Designing an antibody against a DUF4258 protein

The target is a bacterial DUF4258 domain-containing protein: MRLAGRHLTRDEIFGAVDSYEVIESYPDDKYLPSYLAWAAQGGGAFHVLFAIDIEADHVSVVTAYRPDASDWESDLKTRRRKS

The starting antibody Fv, numbered sequentially along each chain: VH: EVQLVQSGAEVKKPGSSVKVSCKASGGSINDYEHSWVRQAPGQGLEWMGGIIHFYGLINYAQKFQGRVTITADESTSTAYMELSSLRSEDTAVYYCARLYPRRSSDNEESWGQGTLVTVSS VL: NFMLTQPHSVSESPGKTVTISCTRSSGSIGRVGVYWYQQRPGSAPTTVIYRSNNRASGVPDRFSGSIDSSSNSASLTISGLKTEDEADYYCQSGDPSTRTDVFGGGTKLTVL

Folding the sequences together gives this model.
């Protein structure tokens, strides 16, 4: 799956795991329960959509991207409403 | 309630491409996920691919990988499906649909009216 | 990479109960929700059951969905059959790892 902007490596994604804050939850995701996390990276941030497979005892990254300020409030955690 | 309105019927020659549009009304396209489903005459439903618009996350059925392209234009709330290298067996009604919302609070199902694509020489 | 197998056709008399099965070839049934769609001739499909056992808005309570883990199948049950229930019925589910969908082959319900 394509990552927006400059690619995030696996090491970058998982290296920030201690900073993860779940900002949106999709427990009724059709495929697997999924969660959107905010993650700190240097002076900025990225988002990770991950899915939890309880039966396989596995967490997978569905996608990761650098949030666009046009879509997110200044904290990069709250989705902007478009009117 | 979200309504999905598709482009009109098309007649295409083998080897060409078709691009079907699906305009959403009654809500922002970014809040939804869309699927493309086709049905050949007298046949069952066949899933082609889907898109989560906000993330640009796209998945295709293996059968169509390499021939189908799903895109969207947020500014017009329109999703597109393009199928290339058309063959006679691609003759079908093509549906866009919102089959499974990402969030249960937005759990609405909608189907477009269908677009007949006929591939003949 | 799996299949959903449905009977080609079923029939039953008005007022009776019919069950349409949907058997998954690999992976556990119901791990990804099973959806059921009704399609009348010349019309787009409409959702009857979502997430295995929830009725879509406006669907009569005589329609119900269930999962049987032992046979790895889902079922759509229609009680109190009416002639208006005559339609094609499709089950649908997905592959959790690839996030792709599969429809069953469809079942023609005849109400005699």
């Amino acid at each position: 799956m394509r990552l927006a902007g400059r690619h995030l490596t696996r090491d970058e994604i998982f290296g920030a795991v201690d900073s993860y804050e779940v900002i949106e939850s999709y427990p009724d995701d059709k495929y697997l329960p999924s969660y959107l996390a905010w993650a700190a990276q240097g002076g900025g941030a990225f988002h990770v959509l991950f899915a939890i497979d309880i039966e396989a005892d596995h967490v997978s990254v569905v996608t990761a991207y650098r949030p666009d300020a046009s879509d997110w409030e200044s904290d990069l955690k709250t989705r902007r409403r478009k009117s | 309630e979200v309504q999905l309105v598709q482009s009109g019927a098309e007649v295409k020659k083998p080897g060409s491409s078709v691009k079907v549009s699906c305009k959403a009304s009654g809500g922002s396209i970014n809040d939804y996920e869309h699927s493309w489903v086709r049905q050949a005459p007298g046949q069952g439903l066949e899933w082609m691919g889907g898109i989560i618009h906000f993330y640009g996350l796209i998945n295709y059925a293996q059968k169509f990988q390499g021939r189908v392209t799903i895109t969207a234009d947020e500014s017009t709330s329109t999703a597109y499906m393009e199928l290339s290298s058309l063959r006679s067996e691609d003759t079908a009604v093509y549906y866009c649909a919102r089959l499974y919302p990402r969030r249960s609070s937005d759990n609405e199902e909608s189907w477009g009216q269908g677009t007949l694509v006929t591939v003949s020489s | 990479n799996f299949m959903l197998t449905q009977p080609h056709s079923v029939s039953e008399s008005p007022g009776k109960t019919v069950t349409i099965s949907c058997t998954r070839s690999s992976g556990s049934i119901g791990r990804v929700g099973v959806y059921w769609y009704q399609q009348r001739p010349g019309s787009a499909p409409t959702t009857v059951i979502y997430r295995s056992n929830n009725r879509a808005s406006g669907v009569p309570d005589r329609f119900s969905g269930s999962i049987d883990s032992s046979s790895n199948s889902a079922s759509l049950t229609i009680s109190g059959l009416k002639t208006e229930d005559e339609a094609d019925y499709y089950c649908q589910s997905g592959d959790p790892s690839t996030r792709t969908d599969v429809f069953g082959g469809g079942t023609k319900l005849t109400v005699l």

All structures and binding outcomes here are computational predictions, not measurements.

What happens with glutamine in place of light-chain Arg99 and alanine in place of light-chain Thr100? The arginine forms a salt bridge with target Asp29 and rests against target Tyr31 and Val62; the threonine only grazes that tyrosine.

Result: Predicted affinity falls, so the starting design remains the baseline. Glutamine makes a backbone hydrogen bond with target Tyr31, but probably cannot compensate for the lost charge pair.

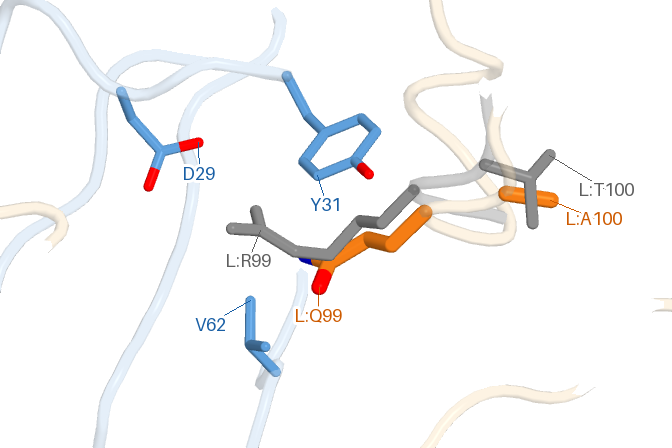
Light-chain Gln99 and Ala100 with target Asp29, Tyr31 and Val62, showing old side chains in gray, new ones in orange and target residues in blue. Throughout, dashed lines are the polar contacts of just the one model drawn; the text follows the consensus of the predictions, so the two can differ.

What about histidine in place of Ser28, glycine in place of Arg51 and isoleucine in place of Arg99, all light-chain changes? The serine brushes target Glu55, while the arginines pair with target Asp28 and Asp29, respectively.

Result: This mutant is expected to hurt badly, and no reliable binding pose emerges. Removing positive charges facing an acidic loop is a plausible cause.

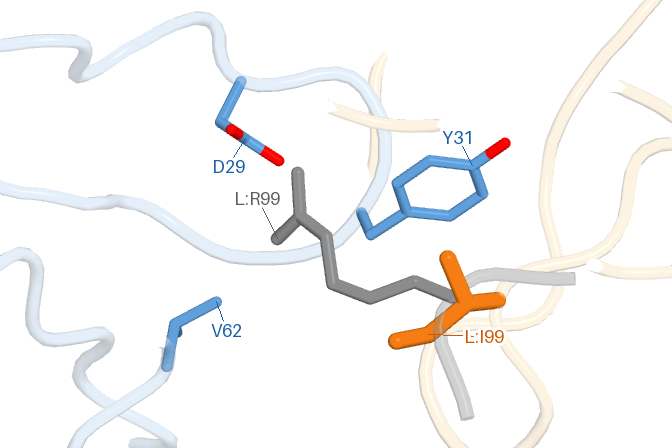
Isoleucine in place of light-chain Arg99, with target Asp29, Tyr31 and Val62.

How does a heavy-chain mutant fare with isoleucine in place of Phe54, arginine in place of Tyr100 and glutamate in place of Arg102? The phenylalanine lies against target Asp71, Trp72 and Arg79, the tyrosine against target Lys30, and the original arginine against target Tyr26.

Result: It is predicted to impair binding. Isoleucine retains only target Arg79, the new arginine finds no steady partner, and glutamate meets target Asp29, where like charges may repel.

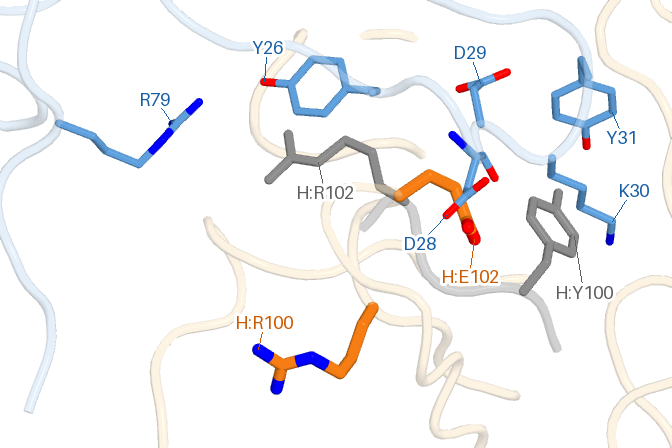
Heavy-chain Glu102 and Arg100, with target Tyr26, Asp29 and Lys30.

What follows from valine in place of heavy-chain Tyr55, histidine in place of light-chain Arg51 and threonine in place of light-chain Gln92? The tyrosine hydrogen-bonds to target Tyr26 and covers target Leu49, Thr63 and Tyr65, all on strands. The arginine pairs with target Asp28, and the glutamine hydrogen-bonds to target Lys30.

Result: Predicted affinity falls sharply. With no dependable pose, lost aromatic packing and polar contacts are only a likely explanation.

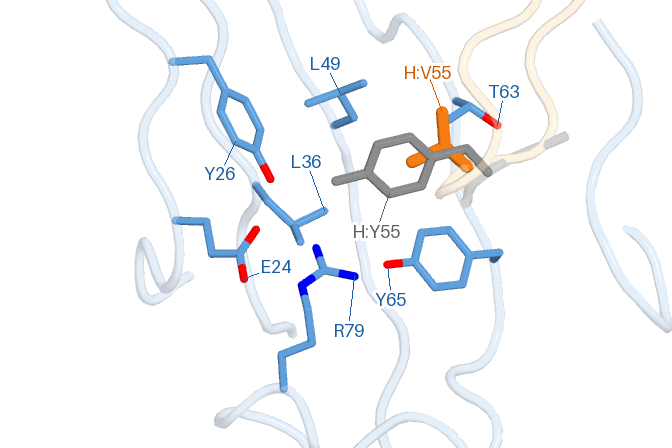
Valine in place of heavy-chain Tyr55, overlaid on the baseline pose with target Tyr26, Leu49 and Tyr65.

What about serine in place of light-chain Pro96 and valine in place of light-chain Thr100? In CDR-L3, the proline touches target Leu32 and the threonine skims target Tyr31.

Result: The pair is predicted to destabilize the complex. Those contacts persist, but light-chain Arg51 loses its salt bridge to target Asp28. Proline's rigidity may help position the loop.

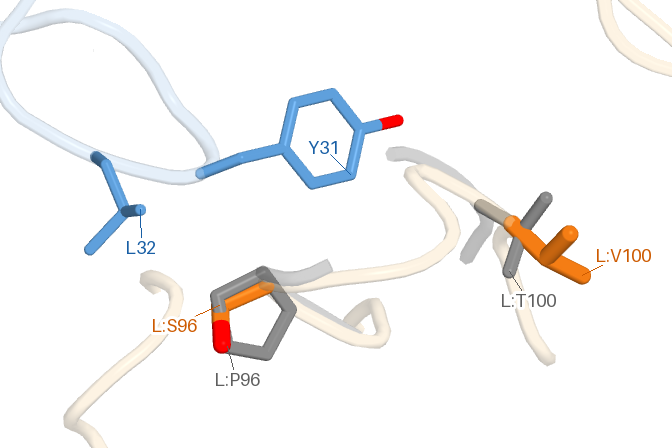
Light-chain Ser96 and Val100, with target Tyr31 and Leu32.

What happens with lysine in place of heavy-chain Phe54 and tyrosine in place of heavy-chain Ile58? The phenylalanine contacts target Asp71, Trp72 and Arg79; the isoleucine has no steady partner.

Result: Predicted affinity falls. Neither new residue settles against the target, suggesting that charged lysine is a poor substitute for nonpolar packing here.

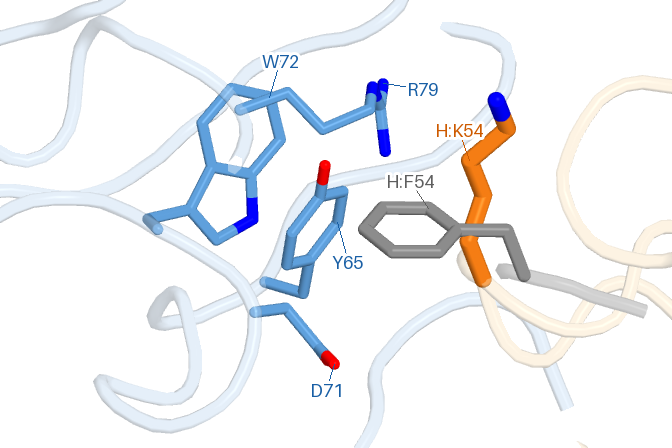
Lysine in place of heavy-chain Phe54, with target Asp71, Trp72 and Arg79.

How about histidine in place of heavy-chain Tyr55 and threonine in place of light-chain Arg99? The tyrosine sits on the target's strands, and the arginine pairs with target Asp29.

Result: These changes are expected to hurt. Histidine touches target Leu36 and Leu49 and hydrogen-bonds to target Tyr65. However, the salt bridge disappears and neighboring heavy-chain Phe54 loses its packing; either loss could matter.

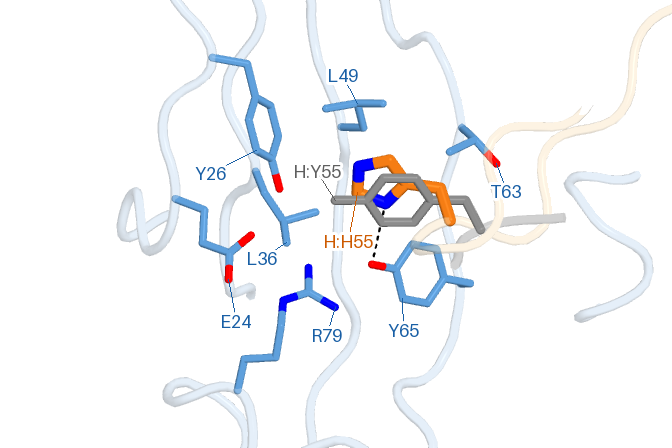
Histidine in place of heavy-chain Tyr55, with target Leu36, Leu49 and Tyr65.

What if the heavy chain takes leucine in place of Phe54, threonine in place of Tyr55 and threonine in place of Tyr100? These rings meet the target's Trp72 patch, strands and Lys30, respectively.

Result: The mutant is predicted to impair binding. It docks differently, with leucine against target Ile13 and Thr63 and the threonines making little contact. Some of the lost rings probably anchor the baseline pose.

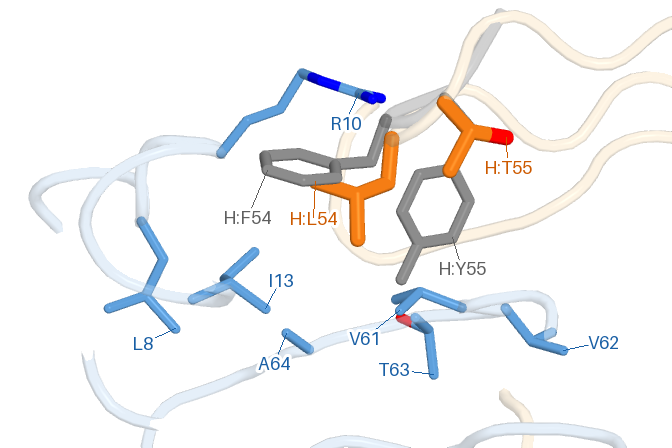
Heavy-chain Leu54 and Thr55 with target Arg10, Ile13 and Thr63, the baseline overlaid on the new pose.

What about lysine in place of light-chain Arg31 and tyrosine in place of light-chain Gly33? In CDR-L1, the arginine pairs with target Asp53 and Glu55, while the glycine hardly reaches target Lys30.

Result: Predicted affinity rises, and this mutant becomes the baseline. Lysine keeps the bridge to target Asp53 and trades target Glu55 for Leu32. Tyrosine lies against target Asp28 and hydrogen-bonds to it, plausibly filling empty space, though neither change is tested alone.

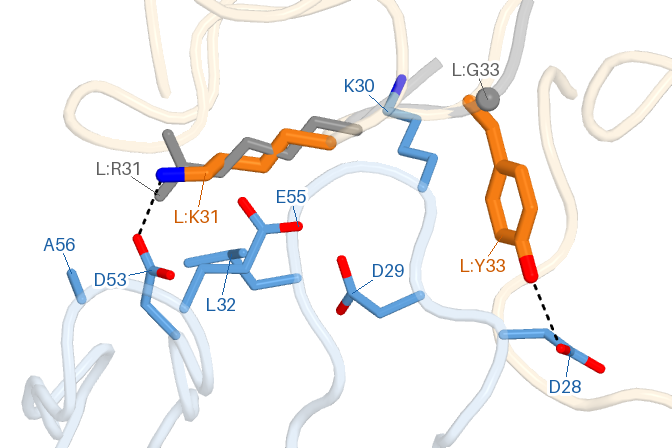
Light-chain Lys31 and Tyr33, with target Asp28, Leu32, Asp53 and Glu55.

What if the heavy chain takes isoleucine in place of Phe54, phenylalanine in place of Tyr55 and leucine in place of Pro101? The original phenylalanine touches target Asp71, Trp72 and Arg79. The tyrosine hydrogen-bonds to target Tyr26 and contacts target Leu36, Leu49 and Tyr65; the proline has no steady partner.

Result: The combination is predicted to stabilize the complex greatly and becomes the baseline. Isoleucine keeps its predecessor's partners, phenylalanine stays on the strands, and both it and leucine press against target Tyr26. Heavy-chain Asn30 gains hydrogen bonds to target Asp71 and Arg79, and heavy-chain Asp31 pairs with that arginine. A better hydrophobic fit may explain the gain, but no single change can be credited.

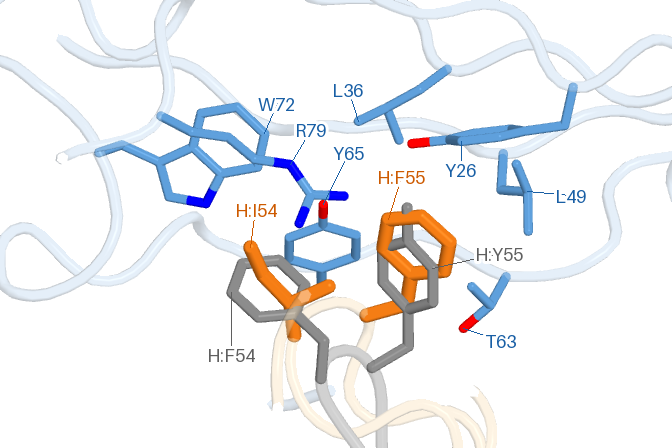
Heavy-chain Phe55 and Ile54, with target Tyr26, Leu49, Tyr65 and Trp72.

How about tyrosine in place of heavy-chain Glu33 and isoleucine in place of light-chain Tyr33? The glutamate pairs with target Lys30, and the existing tyrosine lies along target Asp28, Asp29 and Lys30.

Result: Predicted affinity falls steeply. The pose shifts and both new residues contact target Tyr31, but the salt bridge is gone, as are the bonds from heavy-chain Asn30 and Asp31. The new packing apparently cannot replace these polar links.

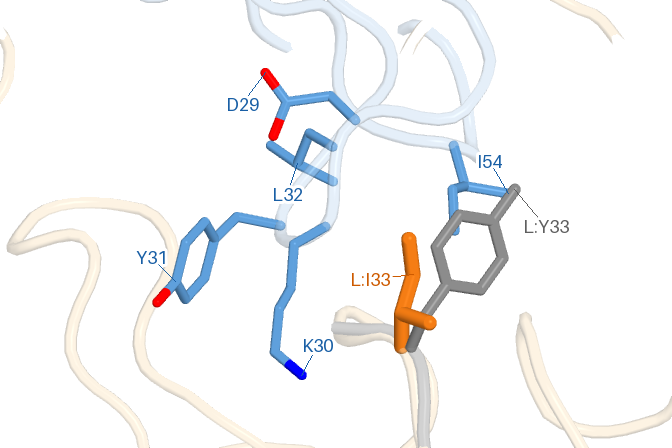
Isoleucine in place of light-chain Tyr33 with target Asp29, Lys30 and Tyr31, the baseline overlaid on the new pose.

What follows from glutamine in place of heavy-chain Glu33 and isoleucine in place of light-chain Arg99? The originals form salt bridges with target Lys30 and Asp29, respectively.

Result: This is predicted to impair binding severely. In a shifted pose, glutamine only skims the loop and isoleucine retains just target Val62. Although heavy-chain Glu109 picks up target Lys30, the original charge pairs seem important for alignment.

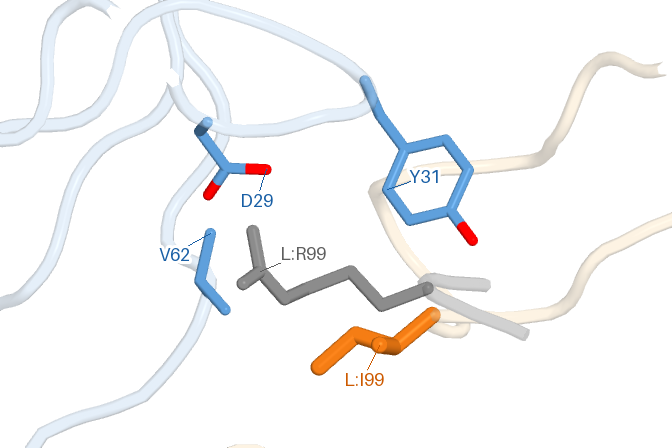
Isoleucine in place of light-chain Arg99, with target Asp29, Tyr31 and Val62.

What happens with tyrosine in place of heavy-chain Phe55, arginine in place of light-chain Lys31 and leucine in place of light-chain Val32? The phenylalanine sits on the target's strands, the lysine contacts target Leu32 and Asp53, and the valine touches target Tyr31.

Result: The mutant is expected to hurt greatly. Tyrosine regains its hydrogen bond to target Tyr26, arginine regains target Glu55, and leucine keeps valine's partner. Yet heavy-chain Leu101 loses target Tyr26, and heavy-chain Arg103 loses target Pro27 and Asp28. The restored hydroxyl may disturb CDR-H3 packing, though the other changes could contribute.

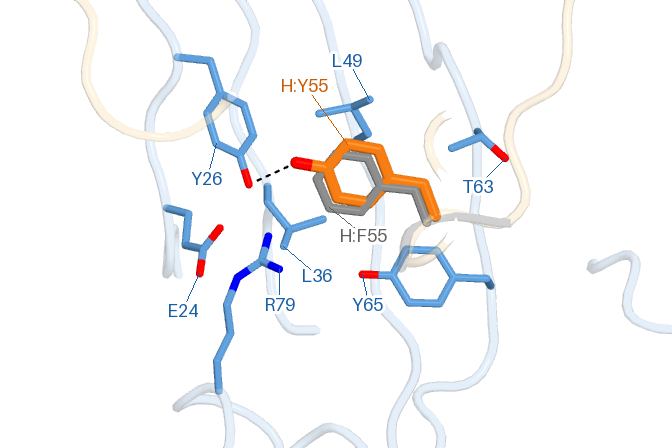
Tyrosine in place of heavy-chain Phe55, with target Tyr26, Leu36, Leu49 and Tyr65.

What about glutamine in place of heavy-chain Ile54, alanine in place of heavy-chain Arg102 and tryptophan in place of light-chain Tyr33? The isoleucine covers the target's Trp72 patch, the arginine now pairs with target Glu24, and the tyrosine lines the target's Asp28 loop.

Result: Predicted affinity falls far below the baseline. Tryptophan still engages the loop and glutamine hydrogen-bonds to target Arg79, so the lost nonpolar packing and salt bridge are likelier causes.

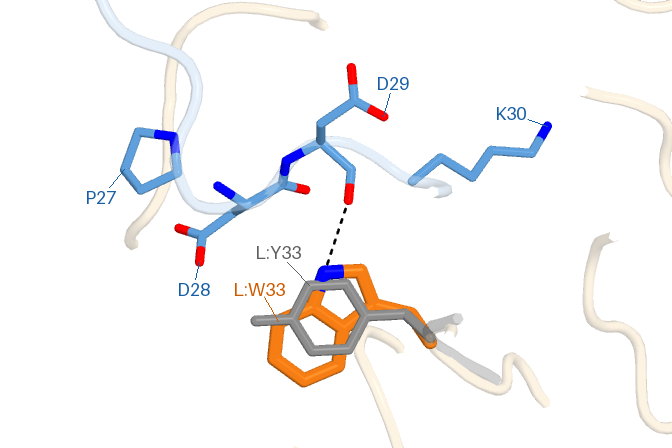
Tryptophan in place of light-chain Tyr33, with target Asp28, Asp29 and Lys30.

How does a mutant fare with isoleucine in place of heavy-chain Leu57, asparagine in place of heavy-chain Arg102 and arginine in place of light-chain Asp101? The leucine touches target Val62 and Thr63, the original arginine pairs with target Glu24, and the aspartate bonds to target Lys30 and Tyr31.

Result: It is predicted to destabilize the complex strongly and yields no trustworthy pose. Reversing the charge beside target Lys30 may cause repulsion.

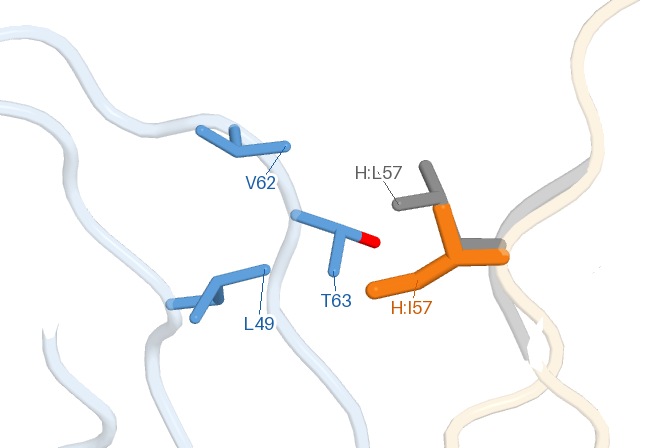
Isoleucine in place of heavy-chain Leu57, overlaid on the baseline pose with target Leu49, Val62 and Thr63.

What if the heavy chain takes histidine in place of Asn30 and isoleucine in place of Leu57? The asparagine hydrogen-bonds to target Asp71 and Arg79, and the leucine rests on target Val62 and Thr63.

Result: These changes are expected to hurt. Histidine touches target Lys82 instead, isoleucine keeps only target Thr63, and heavy-chain Asp31 loses its salt bridge. Both replacements may fit less closely.

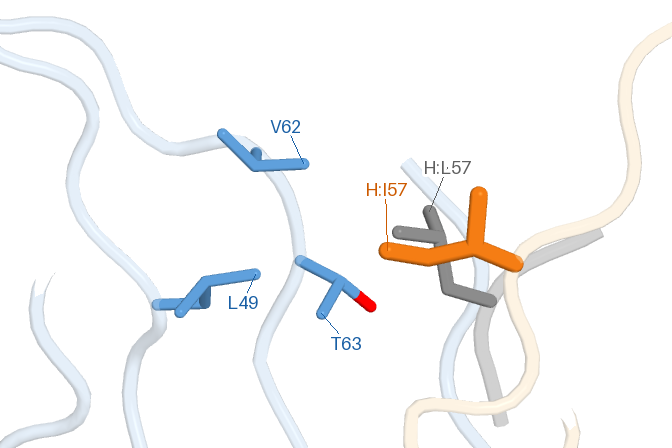
Isoleucine in place of heavy-chain Leu57, with target Leu49, Val62 and Thr63.

The best design, with predicted affinity far above the start, carries light-chain Lys31 and Tyr33 plus heavy-chain Ile54, Phe55 and Leu101: VH: EVQLVQSGAEVKKPGSSVKVSCKASGGSINDYEHSWVRQAPGQGLEWMGGIIHIFGLINYAQKFQGRVTITADESTSTAYMELSSLRSEDTAVYYCARLYLRRSSDNEESWGQGTLVTVSS VL: NFMLTQPHSVSESPGKTVTISCTRSSGSIGKVYVYWYQQRPGSAPTTVIYRSNNRASGVPDRFSGSIDSSSNSASLTISGLKTEDEADYYCQSGDPSTRTDVFGGGTKLTVL

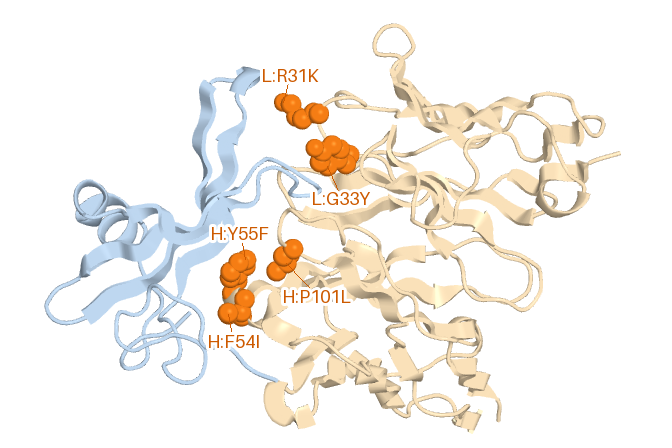
The final complex, with the target pale blue, the antibody pale orange and changed side chains as orange spheres.

The predictions favor nonpolar heavy-chain packing: Phe55 among target Tyr26, Leu36, Leu49 and Tyr65, Leu101 against target Tyr26, Ile54 beside target Trp72, and Leu57 on target Val62 and Thr63. Nearby, they favor small polar heavy-chain residues, Asn30 and Asp31, at the target's Asp71 and Arg79 patch.

They also favor complementary charges along the target's loop. Light-chain Arg51 and heavy-chain Arg103 meet target Asp28, light-chain Arg99 meets target Asp29, and heavy-chain Glu33 and light-chain Asp101 meet target Lys30, with aromatic light-chain Tyr33 lying alongside. Beyond the loop, light-chain Lys31 pairs with target Asp53 and heavy-chain Arg102 with target Glu24.

Because every mutant combines changes, these individual preferences are inferences. On that evidence, the predictions argue against neutralizing or reversing the paired charges, making heavy-chain position 54 polar, shrinking heavy-chain position 55, or gaining a hydrogen bond at the expense of hydrophobic packing.